The starting design is an 85-residue helical minibinder that lays its second and third helices against Cmr5, a bacterial CRISPR type III-B protein.

Target sequence: MLNFKNLERDCADSGFLLTNDASNLAKGLSKSDMLLKSDKSKIVNTITKAIGVLSADGPFAYIIWLEYKGSQKDESENIEERVAKIIHQKSFELLKKEEFIKNSNNYKELREIFIGKNENPGICHDIYQMFLVKGILEKMLTYALYSARALEVKETKEKEE

Starting binder sequence: SSEEARALVRQARELFDRLRELLEREVKNPEYKEFVERFFRFNEGQIEQLRELARSGDIEELREYADFFENQLEGFARVIFEMDQ

Folding the sequences together gives this model.
């Protein structure tokens, strides 16, 4: 049974950690003390796209999209791919914390947990669980998005307009 | 109305069957073919839940979950075709 007292906090914490991890990753890749404005834009855009897929296409399509977007290279220098990987990891961690996932420590198993295997149906079998999962993930991503929009950035030098 | 409830469930089932047939026919990558087969096999349970909801008589709740179900199916198809390209 979901504990609604802790659910909002768990979603918010996961969302803030998602954005913080994305910002730190981007600074590391660009070797900059402060987040570049272009990297902030890529973080915001990737989270926004993830929300769009989740909201319009549902949680299963969302996981597939994350696998496609985020798993192309483990050592990618593409910020959007790396942020998608973080989103995938945070989605797994949150669902595990909310007890949708019992016996896995590997975020890459999320698709199989959803679809099911052999004679054991996954989360996709139950429309009510899928609807709850959609809402929980949307809440996490909403906190992440607002946090990402608030990220401080290094001011870029441009020609006078 | 009971007629509207049955129509919503029928529409959801028809979309399910149509998309299953389409994806099984058009998806060529063997990995994605197996994936599609499992998705539709395990997602039939949601149709039965919609039928149960239709019998309960709350048409607004049924409409919400039927829309969610249909959006999931169309989203899955869209993503699979993009990946199979």

Binder Phe35, Phe39, Phe76, Val79 and Met83 cover a hydrophobic patch around target Phe60 and Ile64. Binder Gln46, Gln49, Leu50, Tyr65 and Phe68 surround target Ile127, while binder Arg38 and Arg78 form salt bridges with target Glu112 and Asp57, respectively. All structures and binding effects described here are computed, not measured. Each variant is built on and compared with the reference, the best design so far.

Problem: What does F39Y/L50F do to the starting design?

Solution: It is predicted to diminish binding. Binder Tyr39 keeps the phenylalanine's contacts with target Phe60 and Ile115, and binder Phe50, like the leucine, rests on target Ile127. Binder Gln46 even gains a backbone hydrogen bond to target His125, so the contacts do not explain the decline.

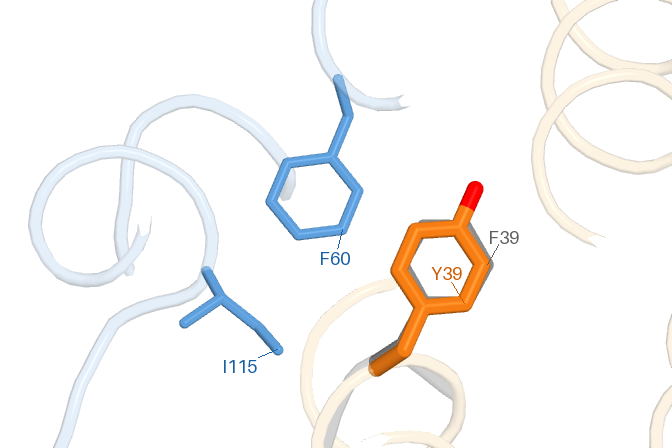
F39Y beside target Phe60 and Ile115, with the old side chain gray, the new one orange and target residues blue. Here and below, any dashes link polar atoms that lie close in one sampled model; the description keeps to bonds found in a majority of the models.

Problem: How does Q72F/F76Y, in helix 3, fare?

Solution: This pair is computed to be strongly unfavorable. Binder Phe72 extends beyond the glutamine's contact with target Pro59 to reach Phe60, Phe114 and Met130, and binder Tyr76 stays on target Phe60. However, binder Arg38 loses target Ile115 and binder Phe39 loses target Phe60, suggesting that the added bulk displaces helix 2.

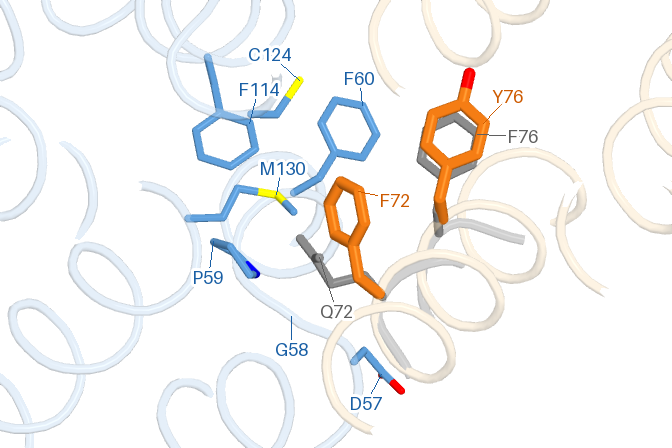
Q72F/F76Y near target Pro59, Phe60, Phe114 and Met130.

Problem: What follows from L50F/R78D?

Solution: Predicted binding diminishes sharply, and the binder cannot be placed reliably. In the reference, binder Leu50 touches target Ile127 and binder Arg78 pairs with target Asp57. An aspartate could turn that attraction into repulsion, though the larger residue at 50 may also contribute.

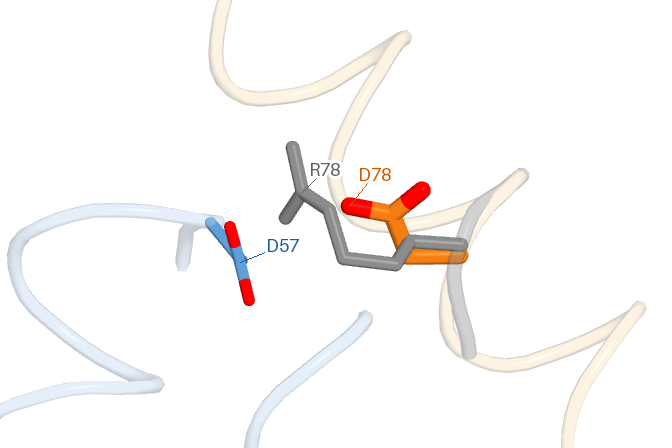
R78D overlaid on the reference pose beside target Asp57.

Problem: What is the effect of R38H/Q72F?

Solution: It is computed to be highly unfavorable, with no dependable bound structure. Binder Arg38 normally engages target Glu112, Ile115 and the Gly116 backbone, a network that a shorter, mostly neutral histidine probably cannot sustain. Q72F also adds bulk beside target Pro59, so the cause is unresolved.

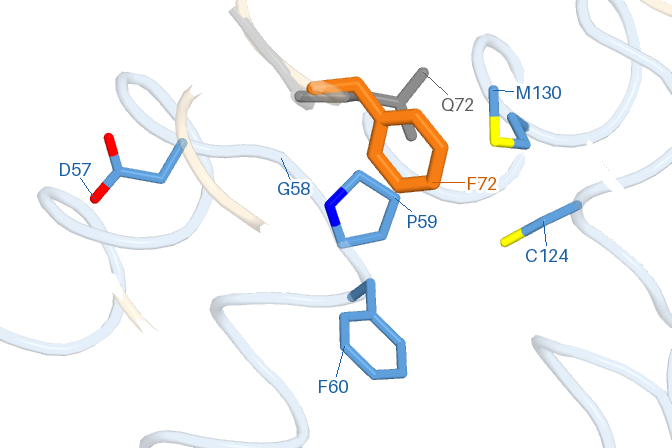
Q72F near target Pro59, Phe60 and Met130.

Problem: How does Q72R/F76I compare with the reference?

Solution: The variant is predicted to diminish binding greatly, and its placement is uncertain. Arginine brings a charge to where binder Gln72 meets the nonpolar target Pro59, while isoleucine removes an aromatic partner of target Phe60. Either might disturb the fit.

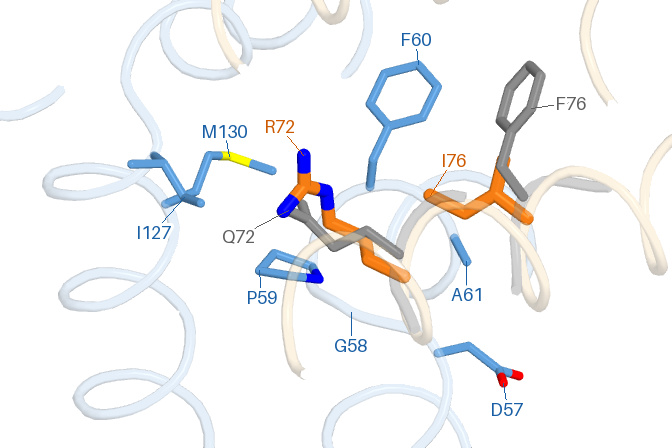
Q72R/F76I overlaid on the reference pose near target Pro59 and Phe60.

Problem: What does F35L/F39Y, in helix 2, do?

Solution: It is predicted to boost binding and becomes the reference. Binder Phe35 touches target Phe60, Ile64, Arg111 and Ile115, whereas its leucine replacement keeps only Phe60. Binder Tyr39 also retains target Phe60 and gives up Ile115. These losses do not explain the gain. Perhaps the smaller leucine accommodates the tyrosine one turn away, but neither mutation is tested alone.

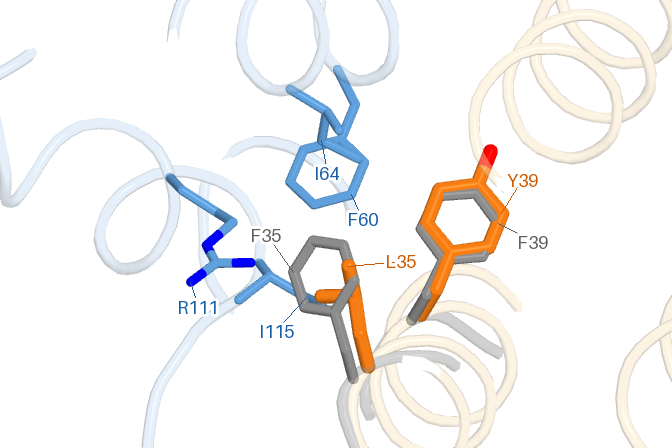
F35L/F39Y with target Phe60, Ile64, Arg111 and Ile115.

Problem: With F35L/F39Y carried forward, what is the effect of Q49E/L53I?

Solution: The result is computed to be unfavorable. Binder Gln49 hydrogen-bonds to target Asp126, whereas glutamate sets a negative charge beside that acid. It keeps the bond to the target Ile127 backbone but leaves Tyr128. Repulsion plausibly outweighs the closer contact that binder Ile53 makes with target Tyr128.

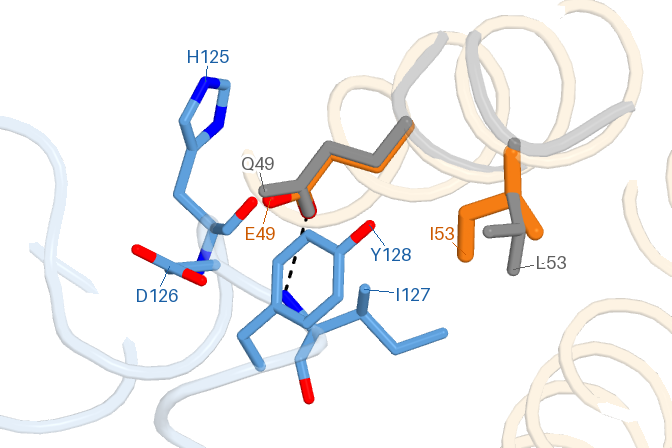
Q49E/L53I beside target Asp126, Ile127 and Tyr128.

Problem: How does F76N/V79I fare?

Solution: Predicted binding is essentially unchanged, and the reference stays. Binder Asn76 still touches target Phe60 and adds a hydrogen bond to the Ala61 backbone, which may offset losing the ring. Binder Ile79 covers target Ala61 and Ile64 just as valine does.

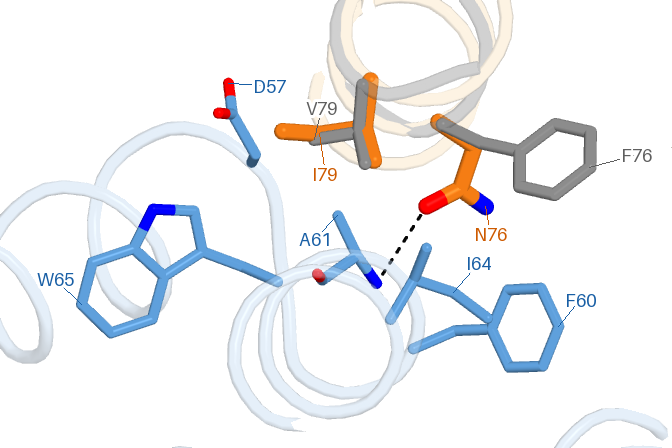
F76N/V79I with target Phe60, Ala61 and Ile64.

Problem: What happens with Q49L/F69L/F76W?

Solution: The trio is computed to be very unfavorable and yields no trustworthy complex. Leucine cannot make binder Gln49's side-chain hydrogen bonds, and tryptophan may crowd target Phe60. Binder Phe69 only grazes target Ile127, though replacing it could alter the binder's own packing.

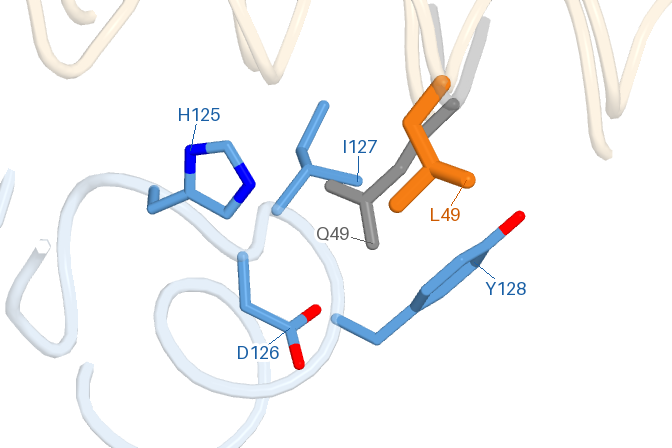
Q49L overlaid on the reference pose near target Asp126, Ile127 and Tyr128.

Problem: What does Q46H/L50V do?

Solution: It is predicted to diminish binding. Binder His46 keeps the glutamine's hydrogen bond to the target Cys124 backbone and adds one to His125. However, the shorter binder Val50 scarcely reaches target Ile127, binder Phe42 loses its backbone bond to target His125, and binder Gln49 leaves target Tyr128. The local gains apparently fail to cover these losses.

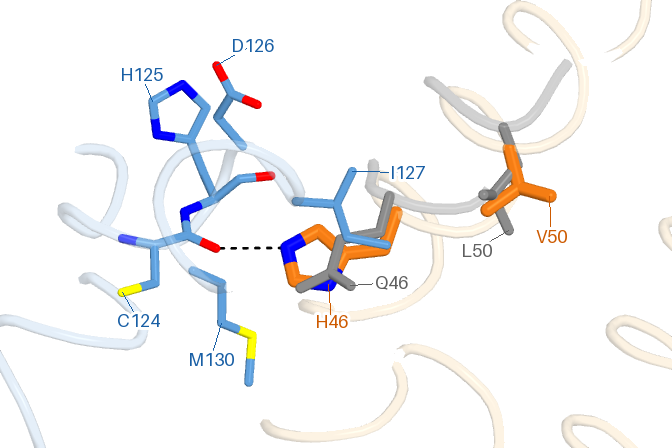
Q46H/L50V near target Cys124, His125 and Ile127.

Problem: How does L35W/V79W compare?

Solution: Modelled binding diminishes steeply, with no convincing arrangement of the complex. In the reference, binder Leu35 lies on target Phe60, and binder Val79 on target Ala61 and Ile64. Two tryptophans may be more than this hydrophobic patch can fit.

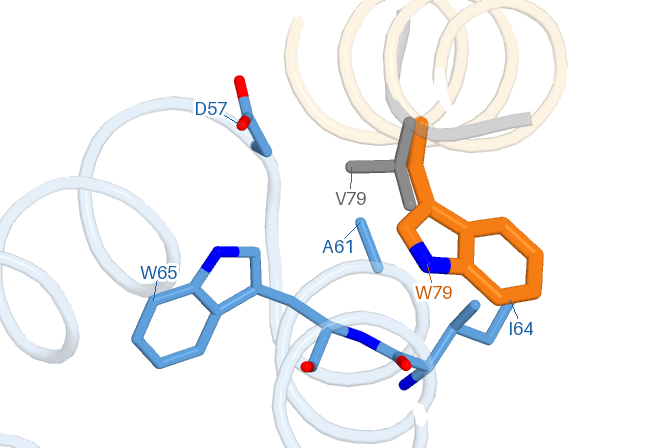
V79W overlaid on the reference pose beside target Ala61, Ile64 and Trp65.

Problem: What follows from L35A/F68Y?

Solution: This variant is computed to be strongly unfavorable. Binder Ala35 loses the leucine's contact with target Phe60. Binder Tyr68 keeps the phenylalanine's partners and hydrogen-bonds to the target Met130 backbone, but binder Leu50 comes off target Ile127. Lost packing, the cost of burying a hydroxyl, or both may be responsible.

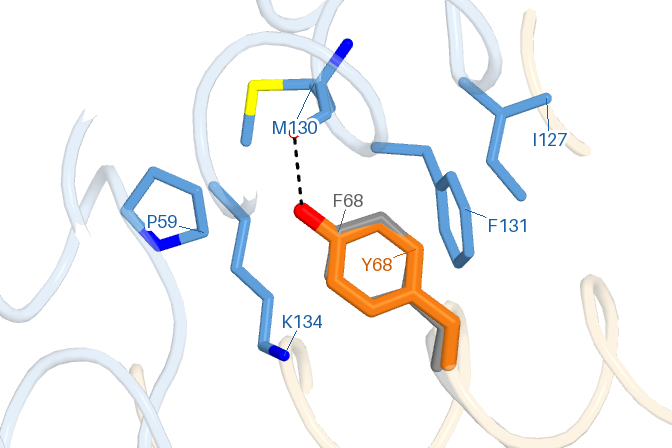
F68Y among target Pro59, Ile127, Met130, Phe131 and Lys134.

Problem: What is the effect of Y65F/F68P/Q72D, in helix 3?

Solution: Binding is predicted to diminish. Binder Phe65 preserves the tyrosine's contacts, and binder Asp72 gains a salt bridge to target Lys134. Yet proline gives up binder Phe68's broad packing across target Pro59, Ile127, Met130, Phe131 and Lys134, and may also distort the helix.

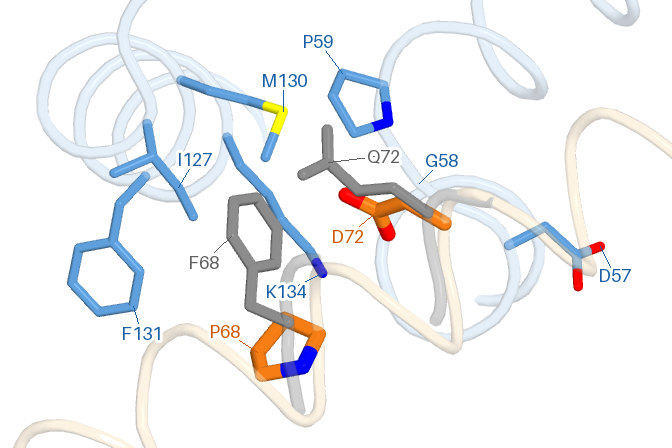
F68P/Q72D near target Gly58, Pro59, Phe131 and Lys134.

Problem: How does Q46F/N71L/M83Y fare?

Solution: It is computed to be unfavorable. Binder Phe46 spreads over target Cys124 through Ile127 and Met130, binder Leu71 settles onto target Ala56 and Asp57, and binder Tyr83 adds target Trp65. Losing binder Gln46's hydrogen bond to target Cys124, along with binder Leu50's contact with target Ile127, may cost more than the added packing returns.

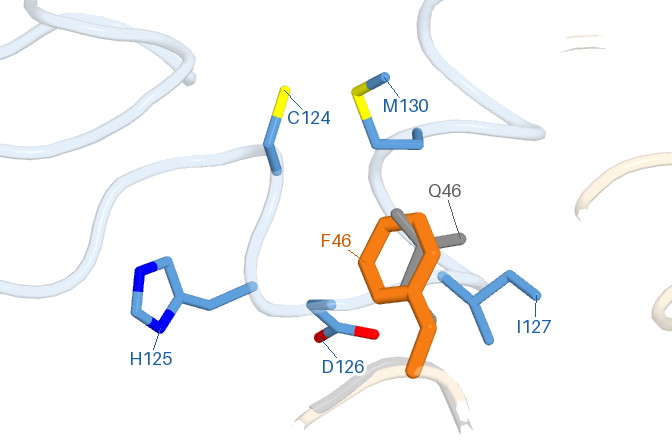
Q46F beside target Cys124, His125, Asp126, Ile127 and Met130.

Problem: What happens with F42H/Q49N?

Solution: The computed effect is about neutral, so neither mutation is kept. Binder His42 trades the phenylalanine's contacts with target Gly116 and Pro121 for a hydrogen bond to the Ile115 backbone. Binder Asn49 loses target Asp126 but still bonds to the Ile127 backbone, suggesting that a shorter amide can serve.

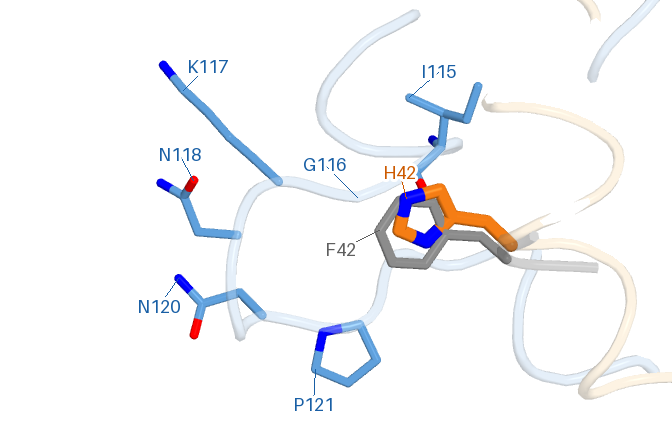
F42H near target Ile115, Gly116 and Pro121.

Problem: What does F42A/N43A/N71D do?

Solution: It is predicted to boost binding and becomes the reference. Binder Ala42 gives up the ring's packing against target Ile115, Gly116 and Pro121. Before and after, binder position 43 only brushes target Cys124, as binder position 71 does target Ala56 and Asp57. The contacts offer no clear explanation, though alanine's preference for helices may help.

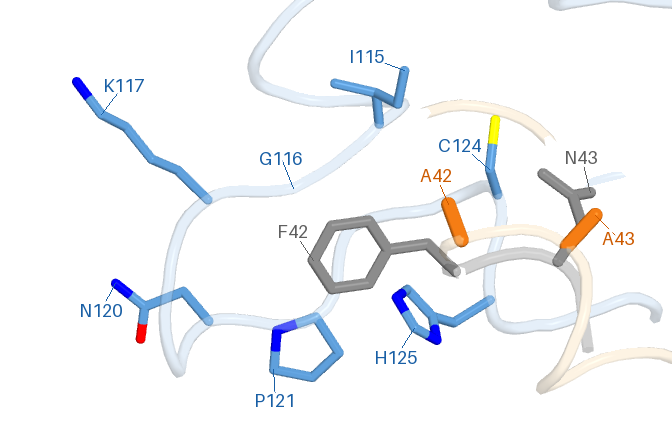
F42A/N43A near target Ile115, Pro121, Cys124 and His125.

The best design overall carries F35L/F39Y/F42A/N43A/N71D. It is computed to be far more favorable than the start, with a confidently modelled interface.

Final binder sequence: SSEEARALVRQARELFDRLRELLEREVKNPEYKELVERYFRAAEGQIEQLRELARSGDIEELREYADFFEDQLEGFARVIFEMDQ

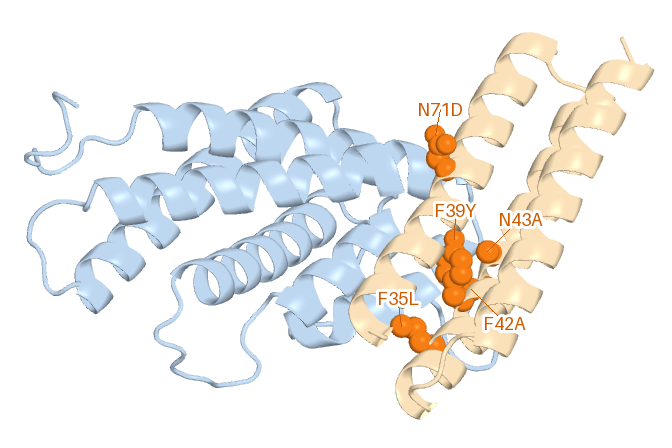
The final complex, with the target pale blue, the binder pale orange and side chains that differ from the start as orange spheres.

The predictions favor a binder that covers two hydrophobic patches on Cmr5. Around target Phe60 and Ile64, binder Leu35, Tyr39, Phe76, Val79 and Met83 supply aromatic and moderately sized nonpolar side chains, with F76N/V79I tolerated. Around target Ile127, the favored binder residues are leucine at 50, an aromatic ring at 65 and phenylalanine at 68. Binder position 42 needs no ring, at least alongside Ala43 and Asp71.

The favored polar contacts come from neutral amides at binder positions 46 and 49, which hydrogen-bond to the target backbone at Cys124 and Ile127. In the final model, binder Arg38, Arg78 and Glu82 also pair with target Glu112, Asp57 and Lys69, respectively.

Because every variant combines mutations, lessons about single positions remain inferences. With that caution, the predictions favor keeping both binder arginines and Gln72, and avoiding an acid at 49, proline at 68, alanine at 35 and tryptophan at 35, 76 or 79. Side chains that fit their neighbors appear to matter more than extra contacts.